# Notebook: a nanobody against bS6 from Chloroflexota

The target is small ribosomal subunit protein bS6, from Chloroflexota.

Target sequence: MRDYELMLILHPDVDSERMTVVLDRIRRVISNSGGDIIEEENWGKKRLAFKIANQTDANYHIVSISMDPSLSAELENSLNLLDDVIRHMLVRQEEVAV

Starting nanobody sequence: QVQLQESGGGLVQPGGSLRLSCAASGRTDGPYSMGWFRQAPGKGREFVASIVTGVGLTDYTDSVKGRFTISRDNAKNTMYLQMNNLKPEDTATYYCARSNRLALTITVSQVDHWGQGTQVTVSS

A model of the two together, with the target as the first chain:
């Protein structure tokens, strides 16, 4: 298990129900090896530096996850198939000293 | 090991301008959050401004909105704080900060690396 931060850059019209669909897909992928979502933070709607999917704004949602590193490709592929996810960035965190 | 070095502080009259610089060295891969904090004598460190690398999102504390601008030169691995229309209440030691976690408004507990500070004094 390793810690990751996942930045979700979402369609600006995403509401709480559509967000739940995205988060449930994440949980389904990572839970197979005992992974889970640790925290979430929504940064709200922000102006994009350039248009993505013909949008000038996006909703930014940050998810802290624990997952087996072997699932990272499957997670990213699953997110690429979700229309509400315009872009994502998956960042592996360094281990925290005990 | 990440190292942060601030520069550009000094004495300035009210209404004046200064630009602070923060040169960073060490690991620069992946997105992370950087920002500026300030500390007046006898007070805690206060969030001033932040920038999320990779995506360029910024945030500011309310008291500096419209007067301060944070920016980053990726080629030089240097962050800047342009401070305009400076007021006596802006007097403080300014600290460059980095969080290895993604945070838009950075809290003190989220900071993994601090610079040594540069003094800004706004006085007649």
């Amino acid at each position: 298990m390793r810690d990751y931060e996942l930045m979700l850059i979402l369609h600006p019209d995403v509401d709480s129900e559509r967000m739940t669909v995205v988060l449930d897909r994440i949980r389904r992928v990572i839970s197979n090896s005992g992974g889970d979502i640790i925290e979430e933070e929504n940064w709200g709607k922000k102006r994009l530096a350039f248009k993505i999917a013909n949008q000038t704004d996006a909703n930014y949602h940050i998810v802290s996850i624990s997952m087996d590193p072997s699932l990272s490709a499957e997670l990213e592929n699953s997110l690429n198939l979700l229309d509400d996810v315009i872009r994502h960035m998956l960042v592996r965190q360094e281990e925290v000293a005990v | 090991q990440v190292q942060l070095q601030e520069s550009g502080g000094g004495l300035v009259q009210p209404g004046g301008s200064l630009r602070l610089s923060c040169a960073a060295s060490g690991r620069t891969d992946g997105p992370y959050s950087m920002g500026w904090f300030r500390q007046a004598p006898g007070k805690g460190r206060e969030f001033v401004a932040s920038i999320v690398t990779g995506v360029g999102l910024t945030d500011y504390t309310d008291s500096v909105k419209g007067r301060f601008t944070i920016s980053r030169d990726n080629a030089k691995n240097t962050m800047y704080l342009q401070m305009n229309n400076l007021k006596p209440e802006d007097t403080a030691t300014y600290y460059c900060a980095r969080s290895n976690r993604l945070a838009l408004t950075i809290t003190v507990s989220q900071v993994d690396h601090w610079g040594q500070g540069t003094q800004v004094t706004v006085s007649s």

Every structure and every binding outcome below comes from computation; none was measured at the bench. Residues are numbered sequentially along each chain.

## Pro31Leu/Val52Thr

If Pro31Leu/Val52Thr is tested, it should come out far behind the best design so far, which here is the starting design. Pro31, in the binder's first binding loop (CDR1), packs against target Met89 and Val91. Val52, in CDR2, packs against target Trp43. With both mutations the model no longer settles on a clear placement for either residue. Thr is more polar than Val, which may suit Trp43 less well, but the two changes can't be separated. The starting design is kept.

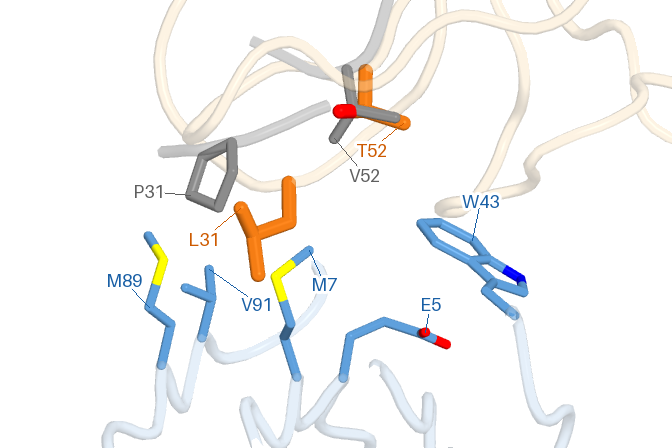
Pro31Leu/Val52Thr beside target residues Glu5, Met7, Trp43, Met89 and Val91, with the old side chains gray, the new ones orange and the target's residues blue. Dashes in these pictures mark polar contacts in a single prediction; some don't hold up in repeat predictions, and the text doesn't count them.

## Leu102Pro/Leu104Arg

Relative to the best design so far, Leu102Pro/Leu104Arg is predicted to weaken the association with the target severely. Both positions are in CDR3. Leu102 packs on target Glu5, Met7 and Trp43, and its backbone hydrogen-bonds to Glu5; Leu104 packs on Trp43. Neither replacement has a reliable modelled position. One likely factor is that Arg104 puts a charged side chain where a greasy one met Trp43. The candidate is dropped.

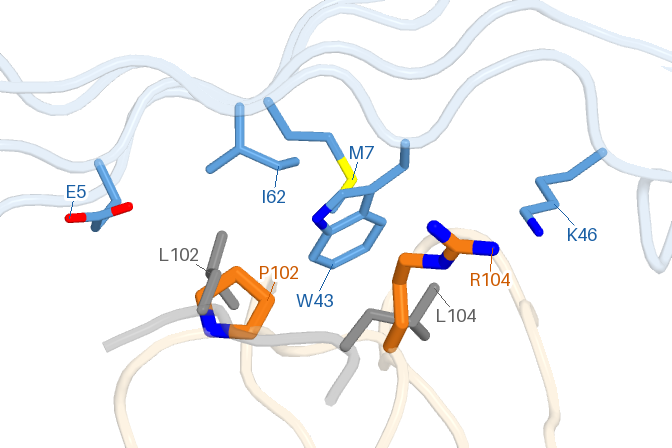
Leu102Pro/Leu104Arg with target residues Glu5, Met7, Trp43, Lys46 and Ile62.

## Asp29Glu/Tyr32Leu

In the Asp29Glu/Tyr32Leu variant, the interaction with the target is predicted to be strengthened. Both residues are in CDR1, and neither has a steady contact with the target before or after the change. Asp to Glu keeps the negative charge and lengthens the side chain; Tyr to Leu swaps an aromatic ring for a smaller greasy group. The contacts don't explain the gain. Both mutations are carried forward.

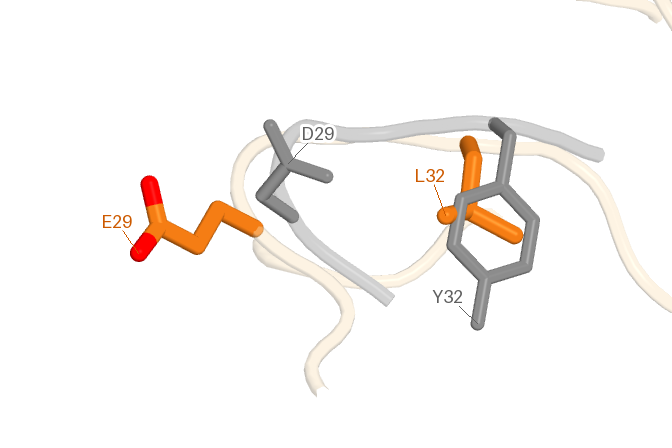
Asp29Glu/Tyr32Leu, with no target residue close enough to be drawn.

## Leu102Ile/Leu104Phe

Checked Leu102Ile/Leu104Phe in silico; it looks like a binder downgrade. In the best design so far, Leu102 packs on target Glu5 and Trp43 and makes its backbone hydrogen bond to Glu5. Ile102 keeps that bond and the Trp43 contact, gains Val91, and loses its packing on Glu5. Phe104 stays on Trp43 and adds Lys46. The lost Glu5 packing may matter, but the gains elsewhere leave the result only partly explained. Neither mutation is kept.

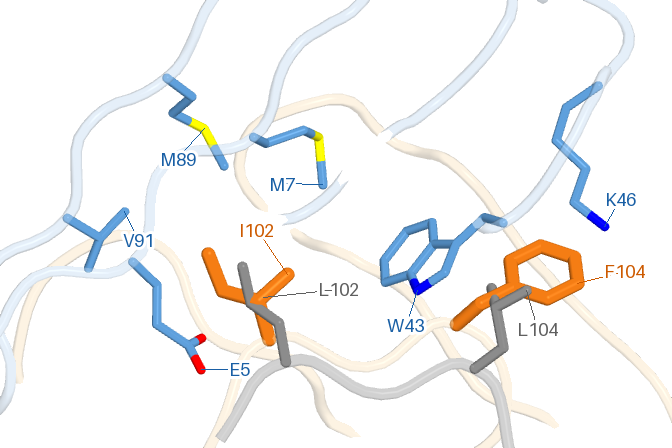
Leu102Ile/Leu104Phe with target residues Glu5, Met7, Trp43, Lys46, Met89 and Val91.

## Glu29Asp/Leu32Tyr/Asn100Leu/Gln110Ser

If Glu29Asp/Leu32Tyr/Asn100Leu/Gln110Ser is tested, it should come out far behind the best design so far. The first two mutations restore the starting residues in CDR1; the other two are in CDR3. Positions 29, 32 and 110 have no steady target contact in either version. Asn100 only grazes target Gln93, and Leu100 does the same while also brushing Val96. Nothing in these contacts accounts for so large a predicted loss. The best design so far stands.

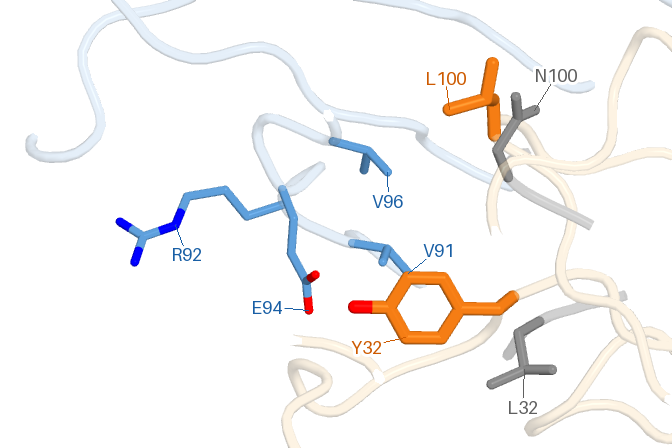
Asn100Leu and Leu32Tyr with target residues Val91, Arg92, Glu94 and Val96.

## Leu102Arg/Leu104Val

Relative to the best design so far, Leu102Arg/Leu104Val is expected to weaken the association with the target by a wide margin. Leu102 packs on target Glu5 and Trp43, and Leu104 on Trp43. Once both change, the model offers no dependable placement for either. Arg102 brings charge to a largely greasy contact, and Val104 is smaller than Leu; either could contribute. Both mutations are discarded.

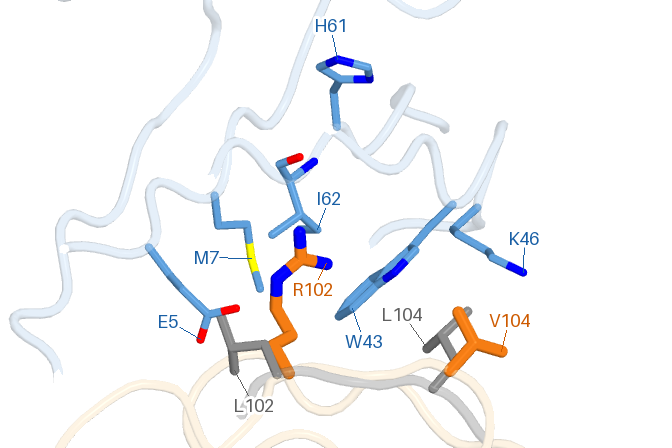
Leu102Arg/Leu104Val, with the variant laid onto the earlier design's pose, near target residues Glu5, Met7, Trp43, Lys46, His61 and Ile62.

## Pro31Leu/Leu57Val/Arg98Gly/Leu104Arg

In the Pro31Leu/Leu57Val/Arg98Gly/Leu104Arg variant, the interaction with the target is predicted to be greatly weakened. Leu57, in CDR2, packs on target Trp43, Lys46 and Tyr60. Pro31 covers Met89 and Val91, Leu104 meets Trp43, and Arg98 in CDR3 lies loosely near Glu94. All four contacts become uncertain. Val57 is smaller than Leu, and Gly98 gives up a positive charge near Glu94, but four simultaneous changes hide the main cause. None is kept.

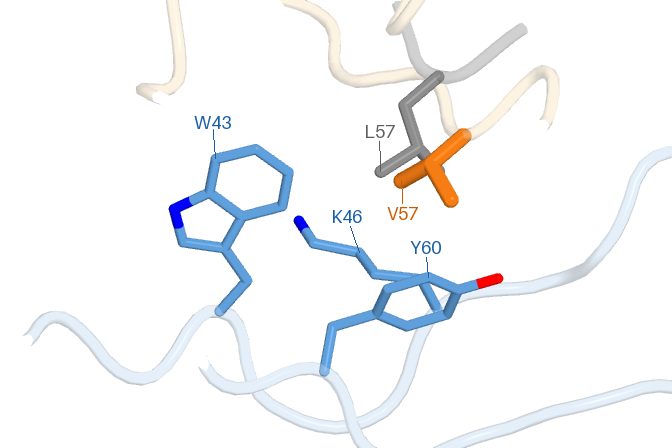
Leu57Val with target residues Trp43, Lys46 and Tyr60.

## Val55Pro/Leu57Phe/Leu102Gln/Leu104Met

Checked Val55Pro/Leu57Phe/Leu102Gln/Leu104Met in silico; it looks like a steep binder downgrade. Val55, in CDR2, packs on target Met7. Leu57 covers Trp43, Lys46 and Tyr60, while Leu102 and Leu104 share Trp43. The model can't place any of the four new residues with confidence. Gln102 is polar where Leu was greasy, a plausible handicap, though not one this mixture can isolate. The best design so far is unchanged.

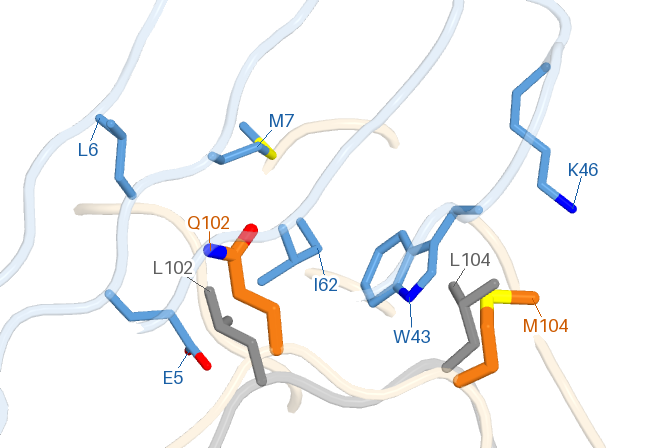
Leu102Gln/Leu104Met with target residues Glu5, Leu6, Met7, Trp43, Lys46 and Ile62.

## Pro31Lys/Leu102Tyr

If Pro31Lys/Leu102Tyr is tested, it should come out ahead of the best design so far. Tyr102 keeps the backbone hydrogen bond to target Glu5 and the packing on Glu5 and Trp43, and adds Met7 and Ile62. Lys31 gives up Pro31's packing on Met89 and Val91, while the unchanged Leu32 now packs on Glu5 and Val91. Binder Glu29 also comes close to target Glu94, a pairing of like charges. The larger aromatic side chain at 102 may outweigh these costs, though Lys31 changed with it. Both mutations are carried forward.

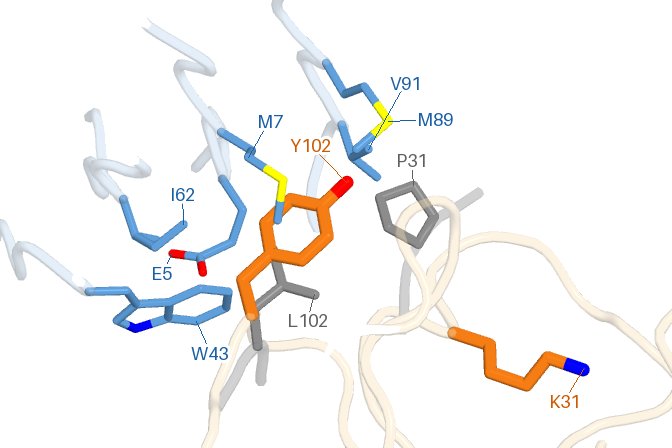
Pro31Lys/Leu102Tyr with target residues Glu5, Met7, Trp43, Ile62, Met89 and Val91.

## Thr53Asn/Gly54Asn/Arg101Lys/Tyr102Gly

Relative to the best design so far, Thr53Asn/Gly54Asn/Arg101Lys/Tyr102Gly is predicted to weaken the association with the target drastically. In CDR2, Thr53 and Gly54 make only light contact with target Met89 and Arg87. In CDR3, Arg101 forms salt bridges with Glu5 and Glu39, and Tyr102 packs on Glu5, Met7, Trp43 and Ile62. No new residue has a trustworthy position. Gly102 has no side chain to replace the Tyr packing, a probable part of the loss. All four mutations are dropped.

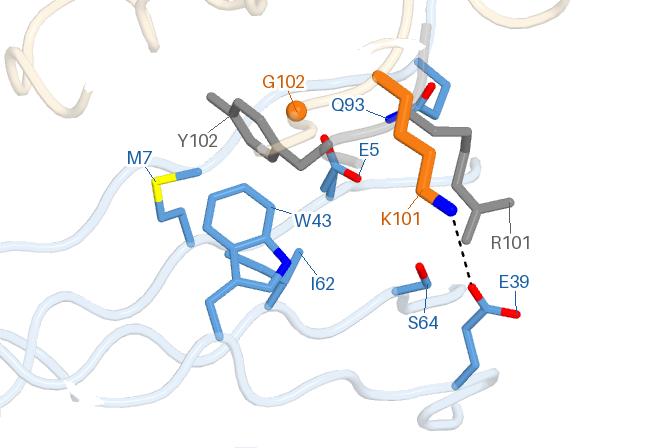
Tyr102Gly and Arg101Lys with target residues Glu5, Met7, Glu39, Trp43, Ile62, Ser64 and Gln93.

## Leu57Phe/Leu104Tyr

In the Leu57Phe/Leu104Tyr variant, the interaction with the target is predicted to be much weakened. Yet the modelled contacts look respectable. Phe57 still packs on target Trp43, Lys46 and Tyr60, and Tyr104 keeps Trp43 while adding packing and a hydrogen bond to Lys46. The one listed loss is binder Val55's packing on Tyr60. That seems too small to explain the size of the drop, so the cause stays open. Both Leu residues remain.

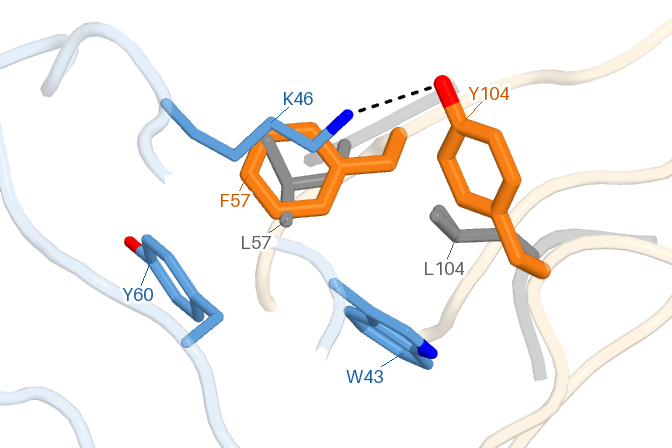
Leu57Phe/Leu104Tyr with target residues Trp43, Lys46 and Tyr60.

## Leu57Arg/Ala103Thr

Checked Leu57Arg/Ala103Thr in silico; it looks like a severe binder downgrade. Leu57 packs on target Trp43, Lys46 and Tyr60, and Ala103, in CDR3, lightly touches Trp43. Neither new residue finds a clear modelled placement. Arg57 would bring a positive charge toward positively charged Lys46, which probably hurts, although Ala103Thr may also play a part. The candidate is set aside.

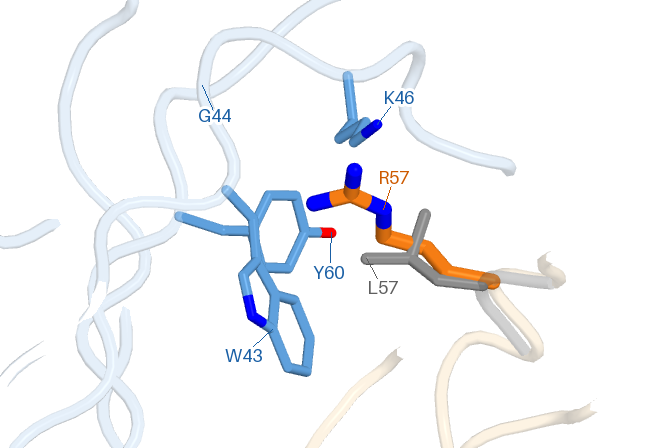
Leu57Arg, with the variant laid onto the earlier design's pose, near target residues Trp43, Gly44, Lys46 and Tyr60.

## Leu32Phe/Leu57Trp/Arg101Asn/Ala103Arg

If Leu32Phe/Leu57Trp/Arg101Asn/Ala103Arg is tested, it should come out far behind the best design so far. Leu32 packs on target Glu5 and Val91, Leu57 on Trp43, Lys46 and Tyr60, and Arg101 pairs with Glu5 and Glu39. Ala103 sits lightly by Trp43. The model is unsure of all four replacements. Asn101 is neutral and can't form those salt bridges, one likely cost among several possible ones. None of the mutations is kept.

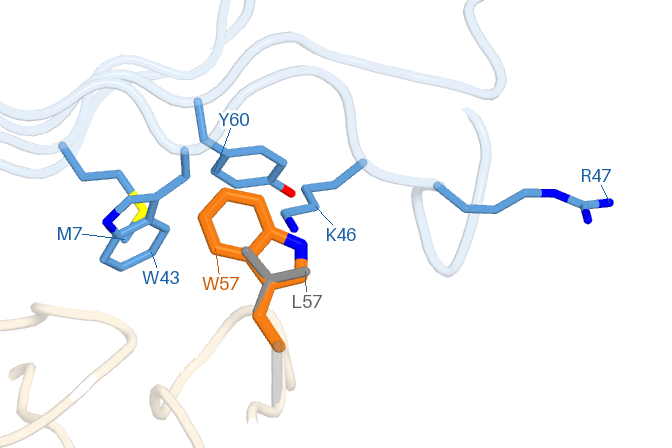
Leu57Trp, with the variant laid onto the earlier design's pose, near target residues Met7, Trp43, Lys46, Arg47 and Tyr60.

## Tyr102Arg/Leu104Val

Relative to the best design so far, Tyr102Arg/Leu104Val is expected to weaken the association with the target heavily. Tyr102 packs on target Glu5, Met7, Trp43 and Ile62 and makes a backbone hydrogen bond to Glu5; Leu104 adds packing on Trp43. Both contacts lose their definition in the variant. Arg102 replaces an aromatic ring with a charged chain beside several greasy residues, a reasonable but unisolated explanation. Tyr102 and Leu104 stay.

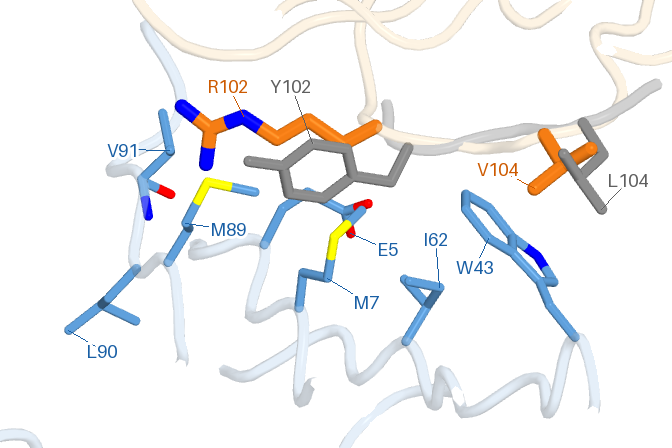
Tyr102Arg/Leu104Val, with the variant laid onto the earlier design's pose, near target residues Glu5, Met7, Trp43, Ile62, Met89, Leu90 and Val91.

## Arg101Asn/Tyr102Arg

In the Arg101Asn/Tyr102Arg variant, the interaction with the target is predicted to be profoundly weakened. Arg101 holds salt bridges to target Glu5 and Glu39, next to Tyr102 with its broad packing. Neither new residue has a well-defined place in the model. Arg102 carries a positive charge, but one position along from where Arg101 did, and this may not make up for neutral Asn101. The best design so far keeps both original residues.

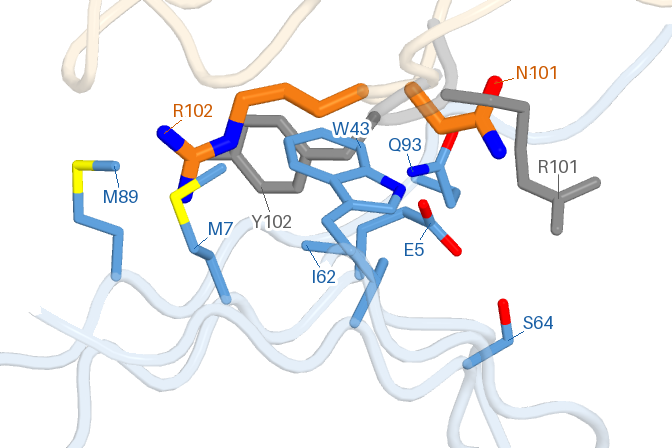
Arg101Asn/Tyr102Arg, with the variant laid onto the earlier design's pose, near target residues Glu5, Met7, Trp43, Ile62, Ser64, Met89 and Gln93.

## Leu57Trp/Ala103Met

Checked Leu57Trp/Ala103Met in silico; it looks like a pronounced binder downgrade. Leu57 packs on target Trp43, Lys46 and Tyr60, with Ala103 just within reach of Trp43. The variant's placement of both residues is unclear. Both new side chains are greasy but considerably larger, so crowding is a possible cause. The pair is rejected.

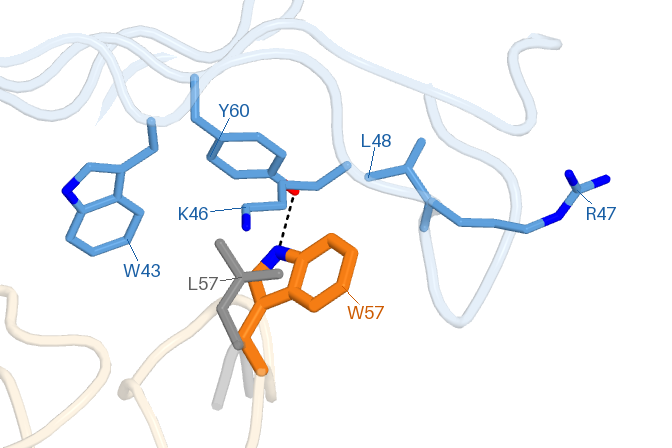
Leu57Trp with target residues Trp43, Lys46, Arg47, Leu48 and Tyr60.

## Lys31Pro/Leu32Phe/Asn100Gln/Tyr102Leu

If Lys31Pro/Leu32Phe/Asn100Gln/Tyr102Leu is tested, it should come out far behind the best design so far. Pro31 regains packing on target Met89 and Val91, Leu102 keeps every listed contact of Tyr102, and the close approach of binder Glu29 to Glu94 disappears. Against that, Phe32 loses Leu32's packing on Glu5 and Val91, and Gln100 loses Asn100's backbone hydrogen bond to Gln93. Those two losses may contribute, but the mixture doesn't show how much. All four mutations are dropped.

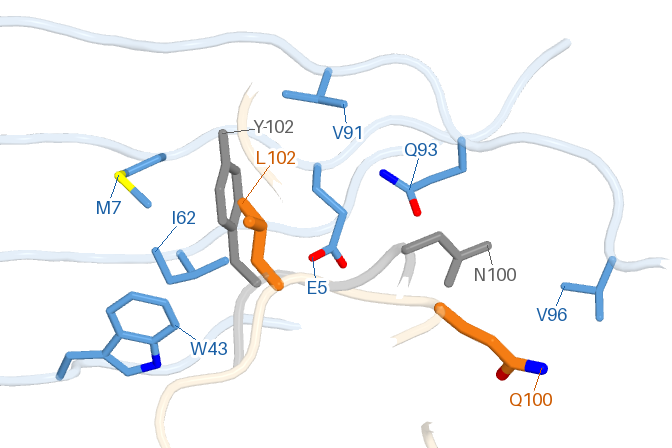
Tyr102Leu and Asn100Gln with target residues Glu5, Met7, Trp43, Ile62, Val91, Gln93 and Val96.

## Arg27Lys/Leu32Gly

Relative to the best design so far, Arg27Lys/Leu32Gly is predicted to weaken the association with the target. Both positions are in CDR1. Lys27 loses Arg27's light touch on target Glu94, and Gly32 loses the packing on Glu5 and Val91. In return, binder Lys31 packs on Val91 and its side chain hydrogen-bonds to the backbone of Leu90, while Gly54's backbone bonds to Arg87. Gly has no side chain to fill Leu32's place, which may outweigh those gains. Neither mutation is kept.

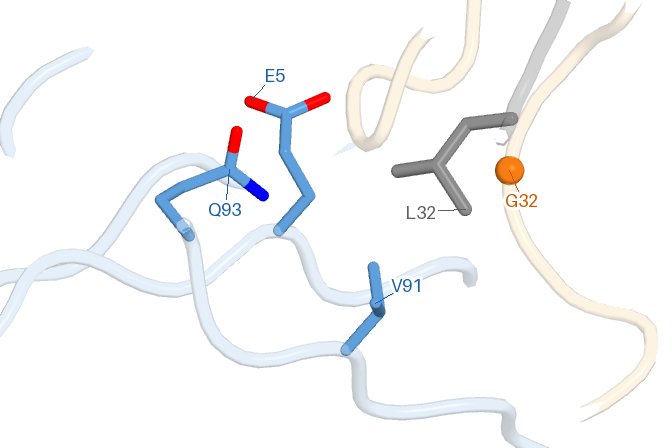
Leu32Gly with target residues Glu5, Val91 and Gln93.

## Arg27His/Glu29Asp/Met34Glu/Ala103Leu

In the Arg27His/Glu29Asp/Met34Glu/Ala103Leu variant, the interaction with the target is predicted to be strengthened. His27 loses Arg27's light touch on target Glu94, and Asp29 no longer sits close to that same Glu94. Position 34, in CDR1, has no steady target contact either way, and Leu103 still only grazes Trp43. Binder Val55 loses its packing on Tyr60. Relief of the like charges at Glu94 might help, but it also occurs in weaker candidates, so the contacts leave the gain largely unexplained. All four mutations are carried forward.

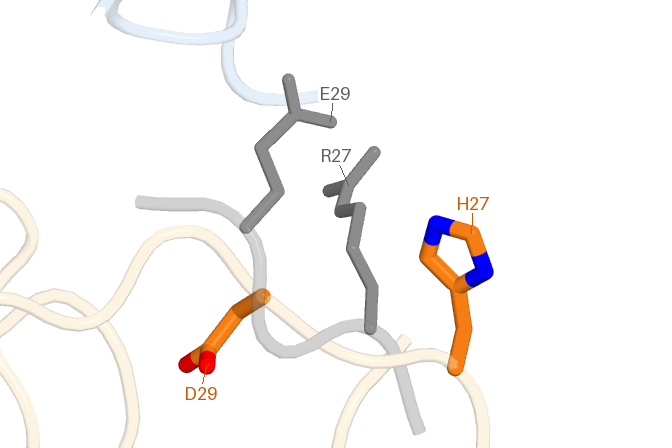
Arg27His and Glu29Asp, with the old binder laid onto the new pose and no target residue close enough to be drawn.

## The overall best design

The last candidate is the overall best, and it is predicted to bind far better than the starting design. It differs from the start by Arg27His, Pro31Lys, Tyr32Leu, Met34Glu, Leu102Tyr and Ala103Leu; position 29 is back to its original Asp.

Best design sequence: QVQLQESGGGLVQPGGSLRLSCAASGHTDGKLSEGWFRQAPGKGREFVASIVTGVGLTDYTDSVKGRFTISRDNAKNTMYLQMNNLKPEDTATYYCARSNRYLLTITVSQVDHWGQGTQVTVSS

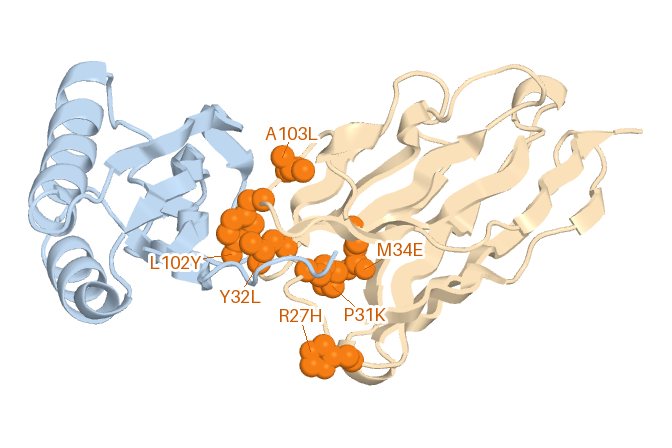
The whole final complex, with the target pale blue, the binder pale orange and the side chains that differ from the start shown as orange spheres.

## What this target wants from a binder

The predictions favor a greasy surface centered on target Trp43, with a positive charge beside it. In the best design, binder Val52, Leu57, Tyr102 and Leu104 all pack on Trp43. Val55 covers Met7, and Leu32 reaches Glu5 and Val91.

Position 102 favors a large greasy or aromatic side chain. Tyr appears in the better designs, and Arg, Gln, Gly and Pro all accompany large losses. Leu can make the same contacts as Tyr, so the advantage of the aromatic ring isn't proven. At 57 and 104, Leu is the safest choice: every replacement tried comes with a loss, including greasy ones that keep their contacts. Those changes were always made in company, so no single one is convicted.

Position 101 favors Arg, whose positive charge suits target Glu5 and Glu39. Asn, and even Lys, appear only in much weaker candidates, again alongside other changes. Asn100 is worth keeping for its backbone hydrogen bond to Gln93. At 32, Leu is favored over the Tyr, Phe and Gly tried, though its benefit is never isolated.

The predictions advise against putting charge at 57, 102 or 104, and against trusting a longer contact list by itself, since some candidates gain contacts and still fall behind. Positions 27, 29, 34 and 103 offer less certain lessons: their changes arrive together, and their contacts are slight or absent.